Interviewer: A binder has to strip water from a protein surface and repay that cost with well-matched charges, hydrogen bonds and nonpolar contact. Here the problem is posed by a cupin domain-containing protein from Phyllobacteriaceae, possibly just one domain of it, and the binder is a nanobody.

The target sequence is: MPMILSRSDQKPSPGGTVLFEGGEHGAPVSLFLIDTAKGEGPGLHRHPYPEMWVIHEGAARFVVGDDEHIAGPGDLVLVEACIWHGFKSIGDVRLKATCIHSNGCVIQEFKANLQD

The starting nanobody is: QVQLQESGGGLVQAGGSLRLSCAASGRPISGYAMGWFRQAPGKEREFVAAISWSGRITNYADSVKGRFTISRDNAKNTVYLQMNSLKPEDTAVYYCAADTLSPYSEDYDYWGQGTQVTVSS

Predicted structure:
Amino acid sequence: MPMILSRSDQKPSPGGTVLFEGGEHGAPVSLFLIDTAKGEGPGLHRHPYPEMWVIHEGAARFVVGDDEHIAGPGDLVLVEACIWHGFKSIGDVRLKATCIHSNGCVIQEFKANLQD
Amino acid sequence: QVQLQESGGGLVQAGGSLRLSCAASGRPISGYAMGWFRQAPGKEREFVAAISWSGRITNYADSVKGRFTISRDNAKNTVYLQMNSLKPEDTAVYYCAADTLSPYSEDYDYWGQGTQVTVSS
């Protein structure tokens, strides 16, 4: 029997984003189902593994290192391991995207939380 | 949450110089893009200068390029705006702002209360 996690059983953050850590179920990946209001998004953070995005709806401004890019529906975004990055929803509608972390659990470090 | 406090404003003669400081508290500014904006009486707030989290990228309004320099000192948790060759048109309240992501953000996340700069002819 496959595991099916119905939408009604998913537990979104206050902002609407759902996290699924596949490691708890034997899968080597984790997912963020992004649902982010205009102007919202995390500040700079990084992971010891790469992440890949599929943009479904809306638009995002990504900061990756010192570079900025705008991504919209159908775009794929790859962020390499250990690079400081973040995004903000900038479109007229909510940003909806899937962010895939190549690890069974999420490991992240936020720059604003670091001393010095 | 980061709190921002500007200082260094005042009255200066045209052609003179002034350095504004923006002291941050609550959080280190090392994770933030920082910017300066200004608002003259009866006008909309306008962009002046911004600097990326790393300090490697700076951006300036055309009206101040070559005269103003933004810099950051993360150890002092402070951002500066060096203003040279001041003109009466530079008269405004100057605001420091911080953004969690980008110096190109259209709406910065945190704002100071502003400091008055008056340039006499």

Residues are numbered sequentially along each chain, not by an antibody scheme. What do we know at the outset?

Designer: All the structures and outcomes here are computed, and none has been measured. The starting nanobody has no dependable predicted placement on the target. Each step is compared with the running best, initially this sequence.

Interviewer: What happens with glutamine in place of Asp99, in the binder's CDR3 loop?

Designer: It ranks worse. A negative charge is removed, but neither version docks convincingly, so contacts cannot explain the loss.

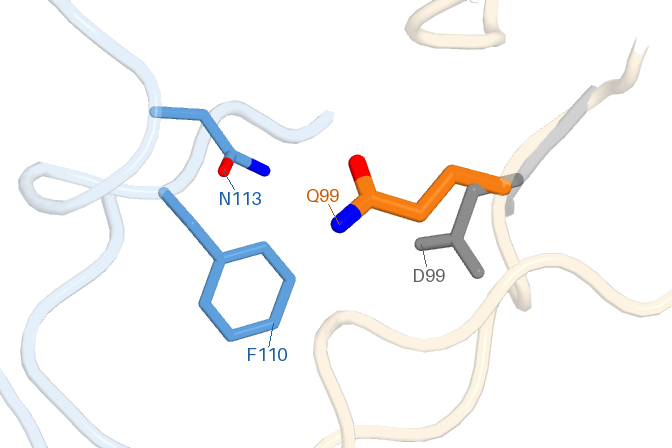
Glutamine in place of Asp99 near target Phe110 and Asn113, with the old binder laid onto the new pose; close-ups show the old side chain gray, the new one orange and target residues blue. Only one of the repeated predictions is pictured each time, with dashes for its possible hydrogen bonds; the text goes by what most predictions agree on, which may be fewer bonds.

Interviewer: And tyrosine in place of Leu101, in the same loop?

Designer: That is a predicted loss too. With a larger, aromatic side chain, the binder's placement remains uncertain.

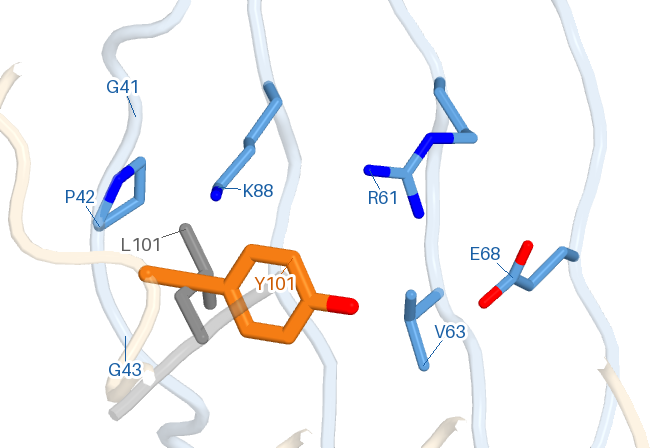
Tyrosine in place of Leu101 near target Val63, Glu68 and Lys88, with the old binder laid onto the new pose.

Interviewer: In CDR2, how does threonine in place of Trp53 fare?

Designer: It ranks worse. Threonine offers much less surface to bury, though without a reliable pose for either version that explanation is a guess.

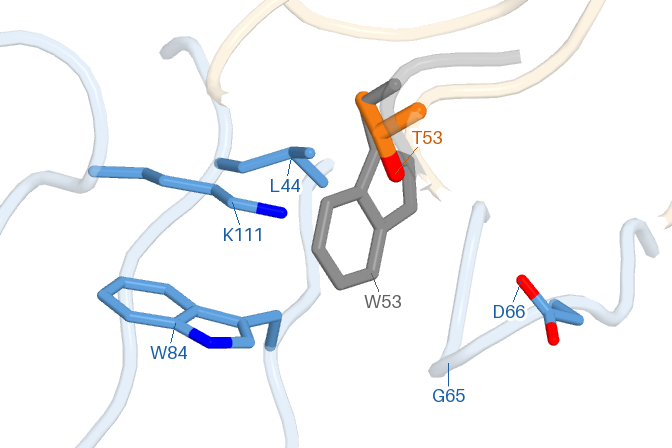
Threonine in place of Trp53, with target Leu44, Gly65, Trp84 and Lys111.

Interviewer: What about leucine in place of Thr100, in CDR3?

Designer: Another predicted loss. A hydroxyl gives way to hydrocarbon, and there is still no trustworthy interface to interpret. The starting sequence remains the running best.

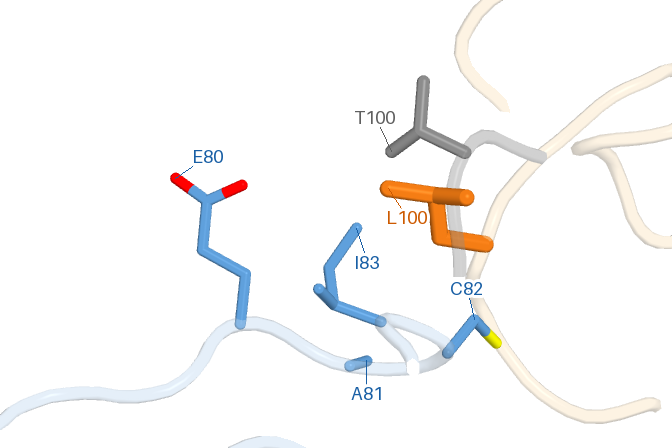
Leucine in place of Thr100 near target Glu80, Cys82 and Ile83, with the old binder laid onto the new pose.

Interviewer: What does isoleucine in place of Gly31 do in CDR1?

Designer: It ranks far better and is carried forward. The binder now has a well-defined pose, with Ile31 resting against the target's helical Lys111 and Ala112. Glycine has no side chain, whereas isoleucine can cover alanine's methyl and lysine's hydrocarbon stem. It may also stiffen the loop.

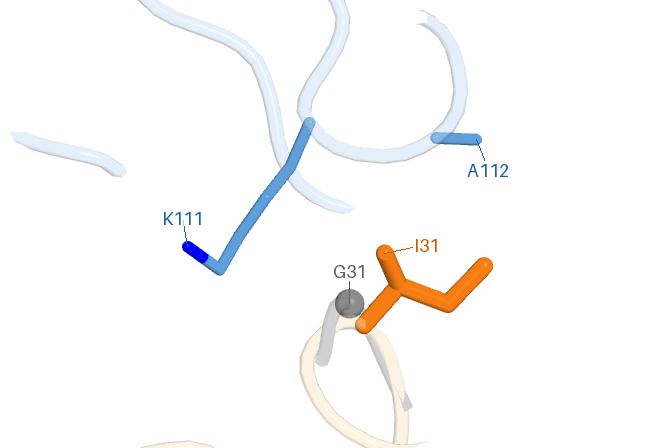
Isoleucine in place of Gly31, with target Lys111 and Ala112.

Interviewer: On that new running best, what about tyrosine in place of Asp99?

Designer: A large predicted loss. Asp99 forms a salt bridge with Lys88, on a target strand, and with tyrosine the pose becomes unreliable. A neutral ring cannot replace the charge pairing, which probably helps hold CDR3 in position.

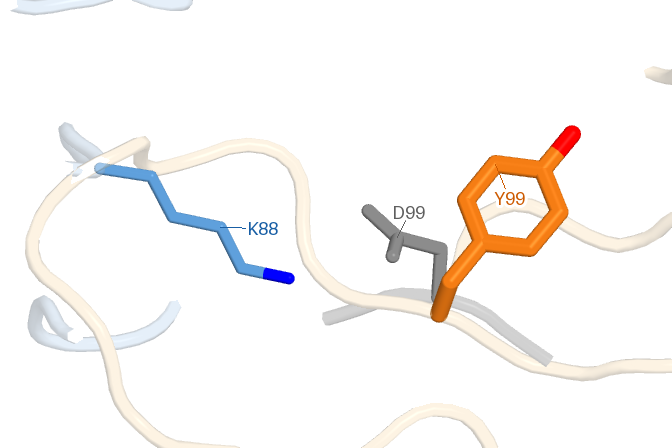
Tyrosine in place of Asp99 near target Lys88, with the variant laid onto the earlier design's pose.

Interviewer: And proline in place of Leu101?

Designer: It ranks worse. Leu101 lies across the target's Val63, Gly86, Phe87 and Lys88, a strand surface suited to a nonpolar side chain. With proline the binder docks differently, and this residue meets target Val106 and Gln108 instead. Proline's short, rigid ring presumably cannot reproduce leucine's fit.

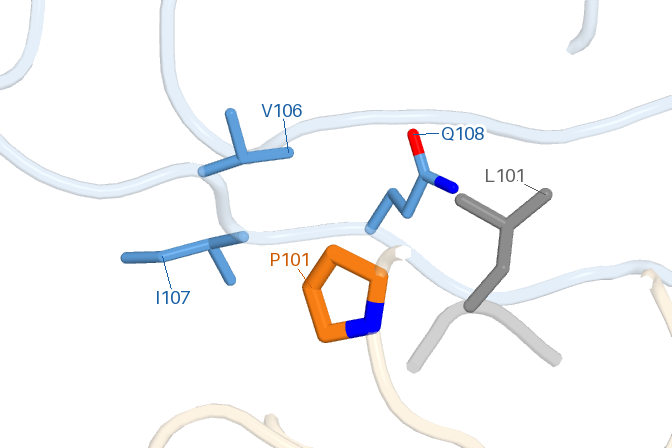
Proline in place of Leu101 near target Val106, Ile107 and Gln108, with the old binder laid onto the new pose.

Interviewer: How does asparagine in place of Ser52 do, in CDR2?

Designer: This is a predicted gain, and it joins Ile31 in the running best. Ser52 makes no consistent contact, while Asn52 hydrogen-bonds to Asp66 in a target loop. The longer side chain seems to bring a donor within reach of the carboxylate.

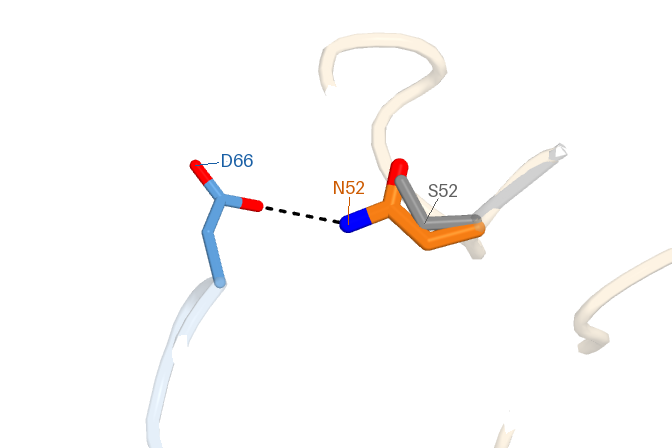
Asparagine in place of Ser52, with target Asp66.

Interviewer: What comes of aspartate in place of Thr100?

Designer: It ranks far worse. Threonine's hydrogen bond to target Lys88 becomes a salt bridge, so the contact alone doesn't explain the result. The binder's Asp99 and Asp109 already pair with that lysine, and another carboxylate may bring more repulsion and dehydration cost than it repays.

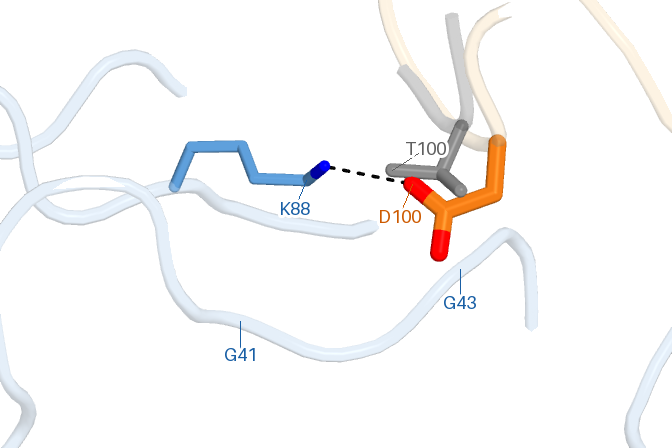
Aspartate in place of Thr100, with target Gly41, Gly43 and Lys88.

Interviewer: And threonine in place of Leu101?

Designer: The predicted loss is large. Leucine's contact with the patch around target Val63 and Phe87 gives way to an uncertain pose. Threonine is shorter and partly polar, so it probably covers that surface poorly.

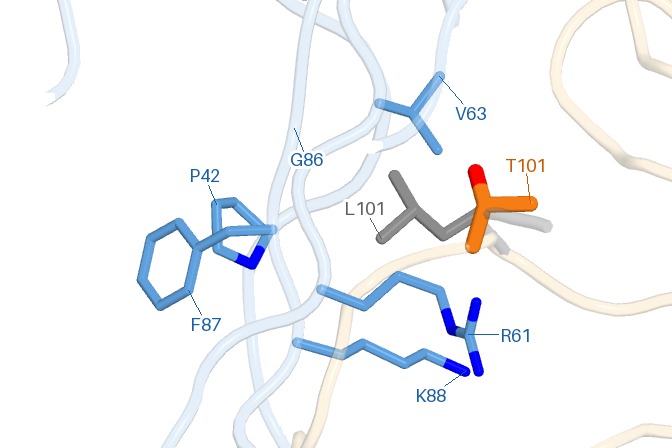
Threonine in place of Leu101 near target Val63, Phe87 and Lys88, with the variant laid onto the earlier design's pose.

Interviewer: Next door, what about arginine in place of Ser102?

Designer: That ranks far worse. Serine hydrogen-bonds to the target's Glu68, and with arginine no credible placement emerges. Although arginine can pair with glutamate, it may be too long here, or be repelled by target Arg61 and Lys88.

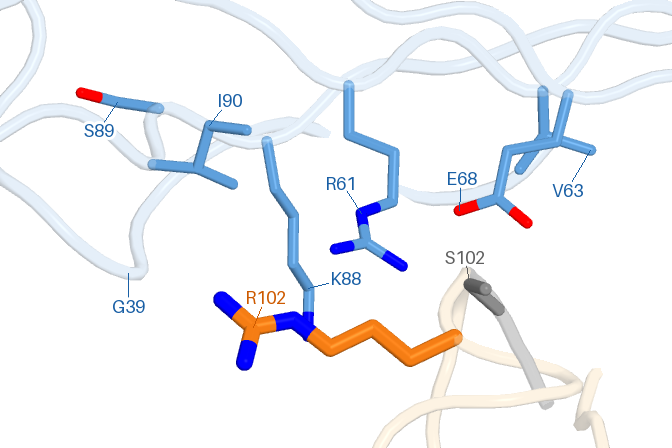
Arginine in place of Ser102, with target Arg61, Glu68 and Lys88.

Interviewer: How does glutamate in place of Asp109, later in CDR3, compare?

Designer: It ranks worse. Either acid forms a salt bridge with target Lys88, but with glutamate the binder's Thr100 loses its hydrogen bond to that lysine. The extra methylene seems to disturb the shared arrangement, so matching the charge is not enough.

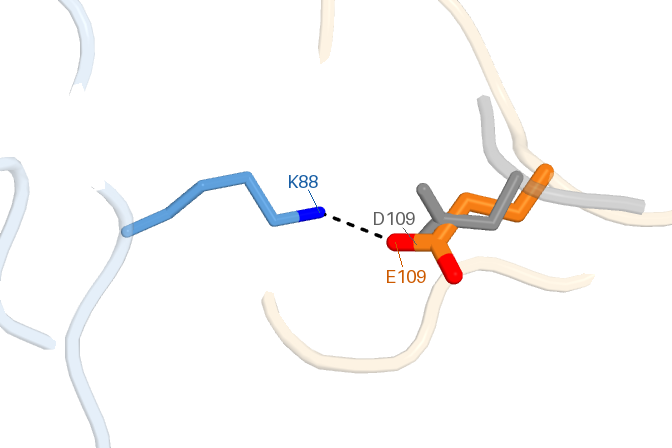
Glutamate in place of Asp109, with target Lys88.

Interviewer: And alanine in place of Thr100?

Designer: A predicted loss. The hydrogen bond to target Lys88 goes with the hydroxyl, and alanine only grazes target Gly43 and Leu44. The binder's Leu101 picks up contact with those loop residues but leaves Lys88. Together with the aspartate result, this suggests a neutral hydrogen-bonding group suits position 100.

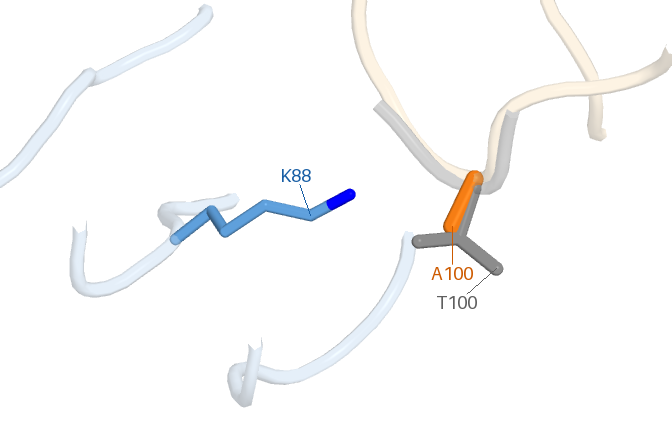
Alanine in place of Thr100, with target Lys88.

Interviewer: In CDR1, what does phenylalanine in place of Ser30 bring?

Designer: It ranks far worse. Serine hydrogen-bonds to Asp116, at the end of the target chain. Phenylalanine instead lies against target Lys111, Leu114, Gln115 and Asp116, and the pose shifts. The added contact apparently fails to make up for the lost bond and the displacement.

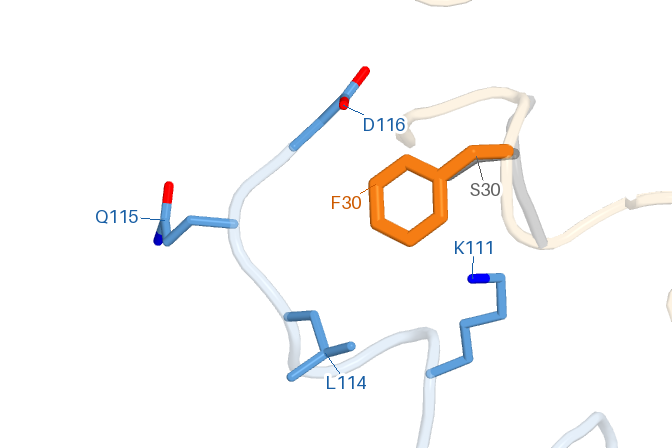
Phenylalanine in place of Ser30, with target Lys111, Leu114, Gln115 and Asp116.

Interviewer: What about tyrosine in place of Ser54, in CDR2?

Designer: That brings a large predicted loss. Ser54 hydrogen-bonds to target Asp66, whereas the tyrosine variant has no settled pose. Tyrosine keeps a hydroxyl but holds it much farther out, on a ring that probably doesn't fit beside this loop.

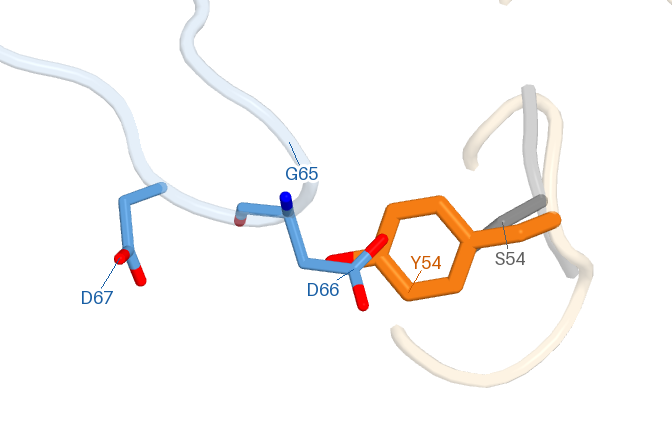
Tyrosine in place of Ser54 near target Gly65, Asp66 and Asp67, with the variant laid onto the earlier design's pose.

Interviewer: And isoleucine in place of Leu101?

Designer: It ranks about level, so leucine stays. Isoleucine keeps the contacts with target Val63, Gly86, Phe87 and Lys88 and adds Gly43, while the binder's Thr100 loses its hydrogen bond to Lys88. Those changes may offset each other. The patch seems to accept an aliphatic side chain of this size with either branching pattern.

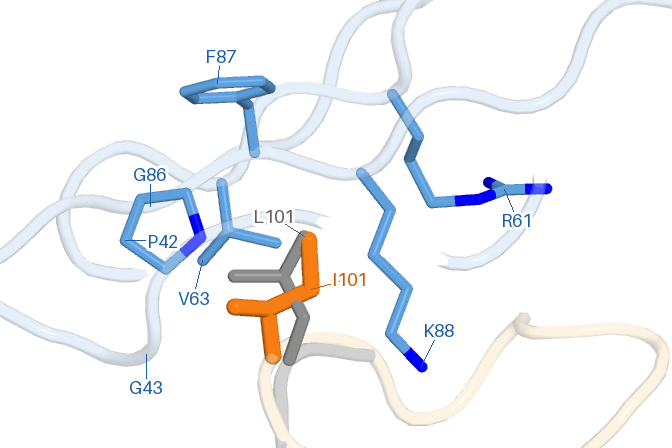
Isoleucine in place of Leu101, with target Gly43, Val63, Gly86, Phe87 and Lys88.

Interviewer: What is the result of histidine in place of Pro103, in CDR3?

Designer: It ranks far worse. Proline only brushes target Glu68, yet with histidine the docking becomes doubtful. So slight a contact doesn't explain a loss this large; the polar ring may fit badly or alter the loop's shape.

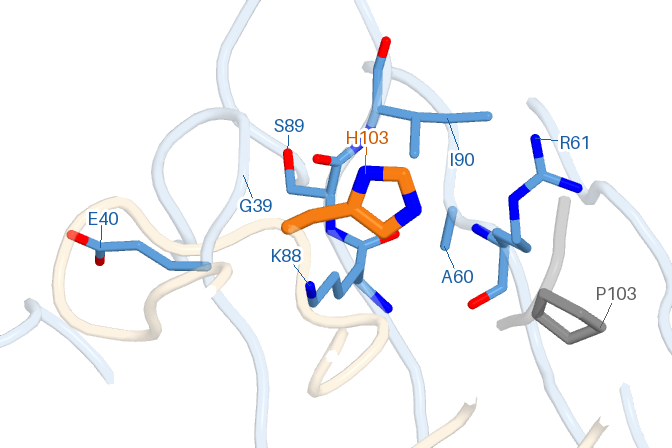
Histidine in place of Pro103 near target Glu40, Arg61 and Lys88, with the variant laid onto the earlier design's pose.

Interviewer: And isoleucine in place of Pro103?

Designer: It ranks better and is kept. Proline's faint contact with target Glu68 becomes a hydrogen bond from the backbone of Ile103, and the binder's Leu101 gains contact with target Leu44. Replacing proline frees a backbone NH, but histidine has one too, so the side chain must also matter. Isoleucine's branching may hold the loop in a suitable shape.

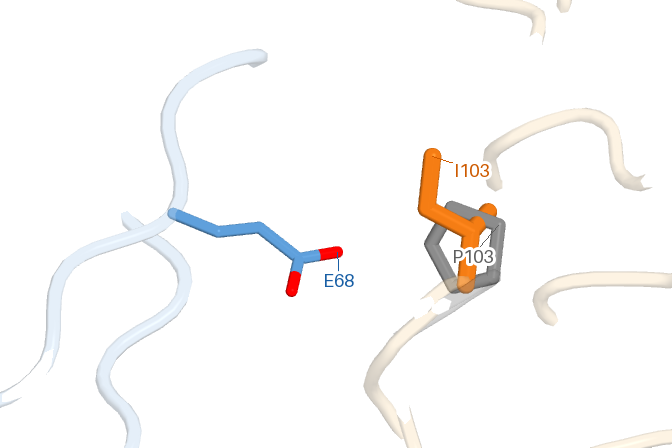
Isoleucine in place of Pro103, with target Glu68.

Interviewer: Which design comes out best overall?

Designer: The one with isoleucine in place of Gly31, asparagine in place of Ser52 and isoleucine in place of Pro103. It ranks far better than the start, and its predicted interface is well defined.

Its sequence is: QVQLQESGGGLVQAGGSLRLSCAASGRPISIYAMGWFRQAPGKEREFVAAINWSGRITNYADSVKGRFTISRDNAKNTVYLQMNSLKPEDTAVYYCAADTLSIYSEDYDYWGQGTQVTVSS

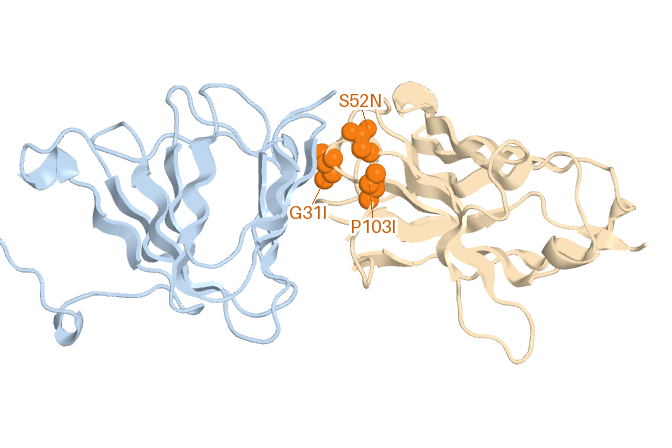
The whole final complex, with the target pale blue, the binder pale orange and the side chains that differ from the start as orange spheres.

Interviewer: So what does this target want from a binder?

Designer: The predictions favor nonpolar contacts supported by closely fitted polar ones. In CDR1, Ile31 covers target Lys111 and Ala112, while Arg27 hydrogen-bonds to that alanine's backbone. In CDR2, Trp53 spreads over target Leu44, Gly65, Trp84 and Lys111. Target Asp66 takes hydrogen bonds from the small polar Asn52 and Ser54, and a salt bridge from Arg56.

In CDR3, the predictions favor aspartates at 99 and 109 and a neutral threonine at 100, all engaging target Lys88. Position 101 wants leucine or isoleucine on the patch around target Val63 and Phe87. Target Glu68 is met by Ser102, the backbone of Ile103 and the side chain of Tyr104.

They disfavor bulky replacements for the serines at 30, 54 and 102, removing the charge at 99, adding one at 100 and lengthening the acid at 109. Proline, threonine or tyrosine at 101 and histidine at 103 also rank worse. An added contact seems to help only when the surrounding fit survives it.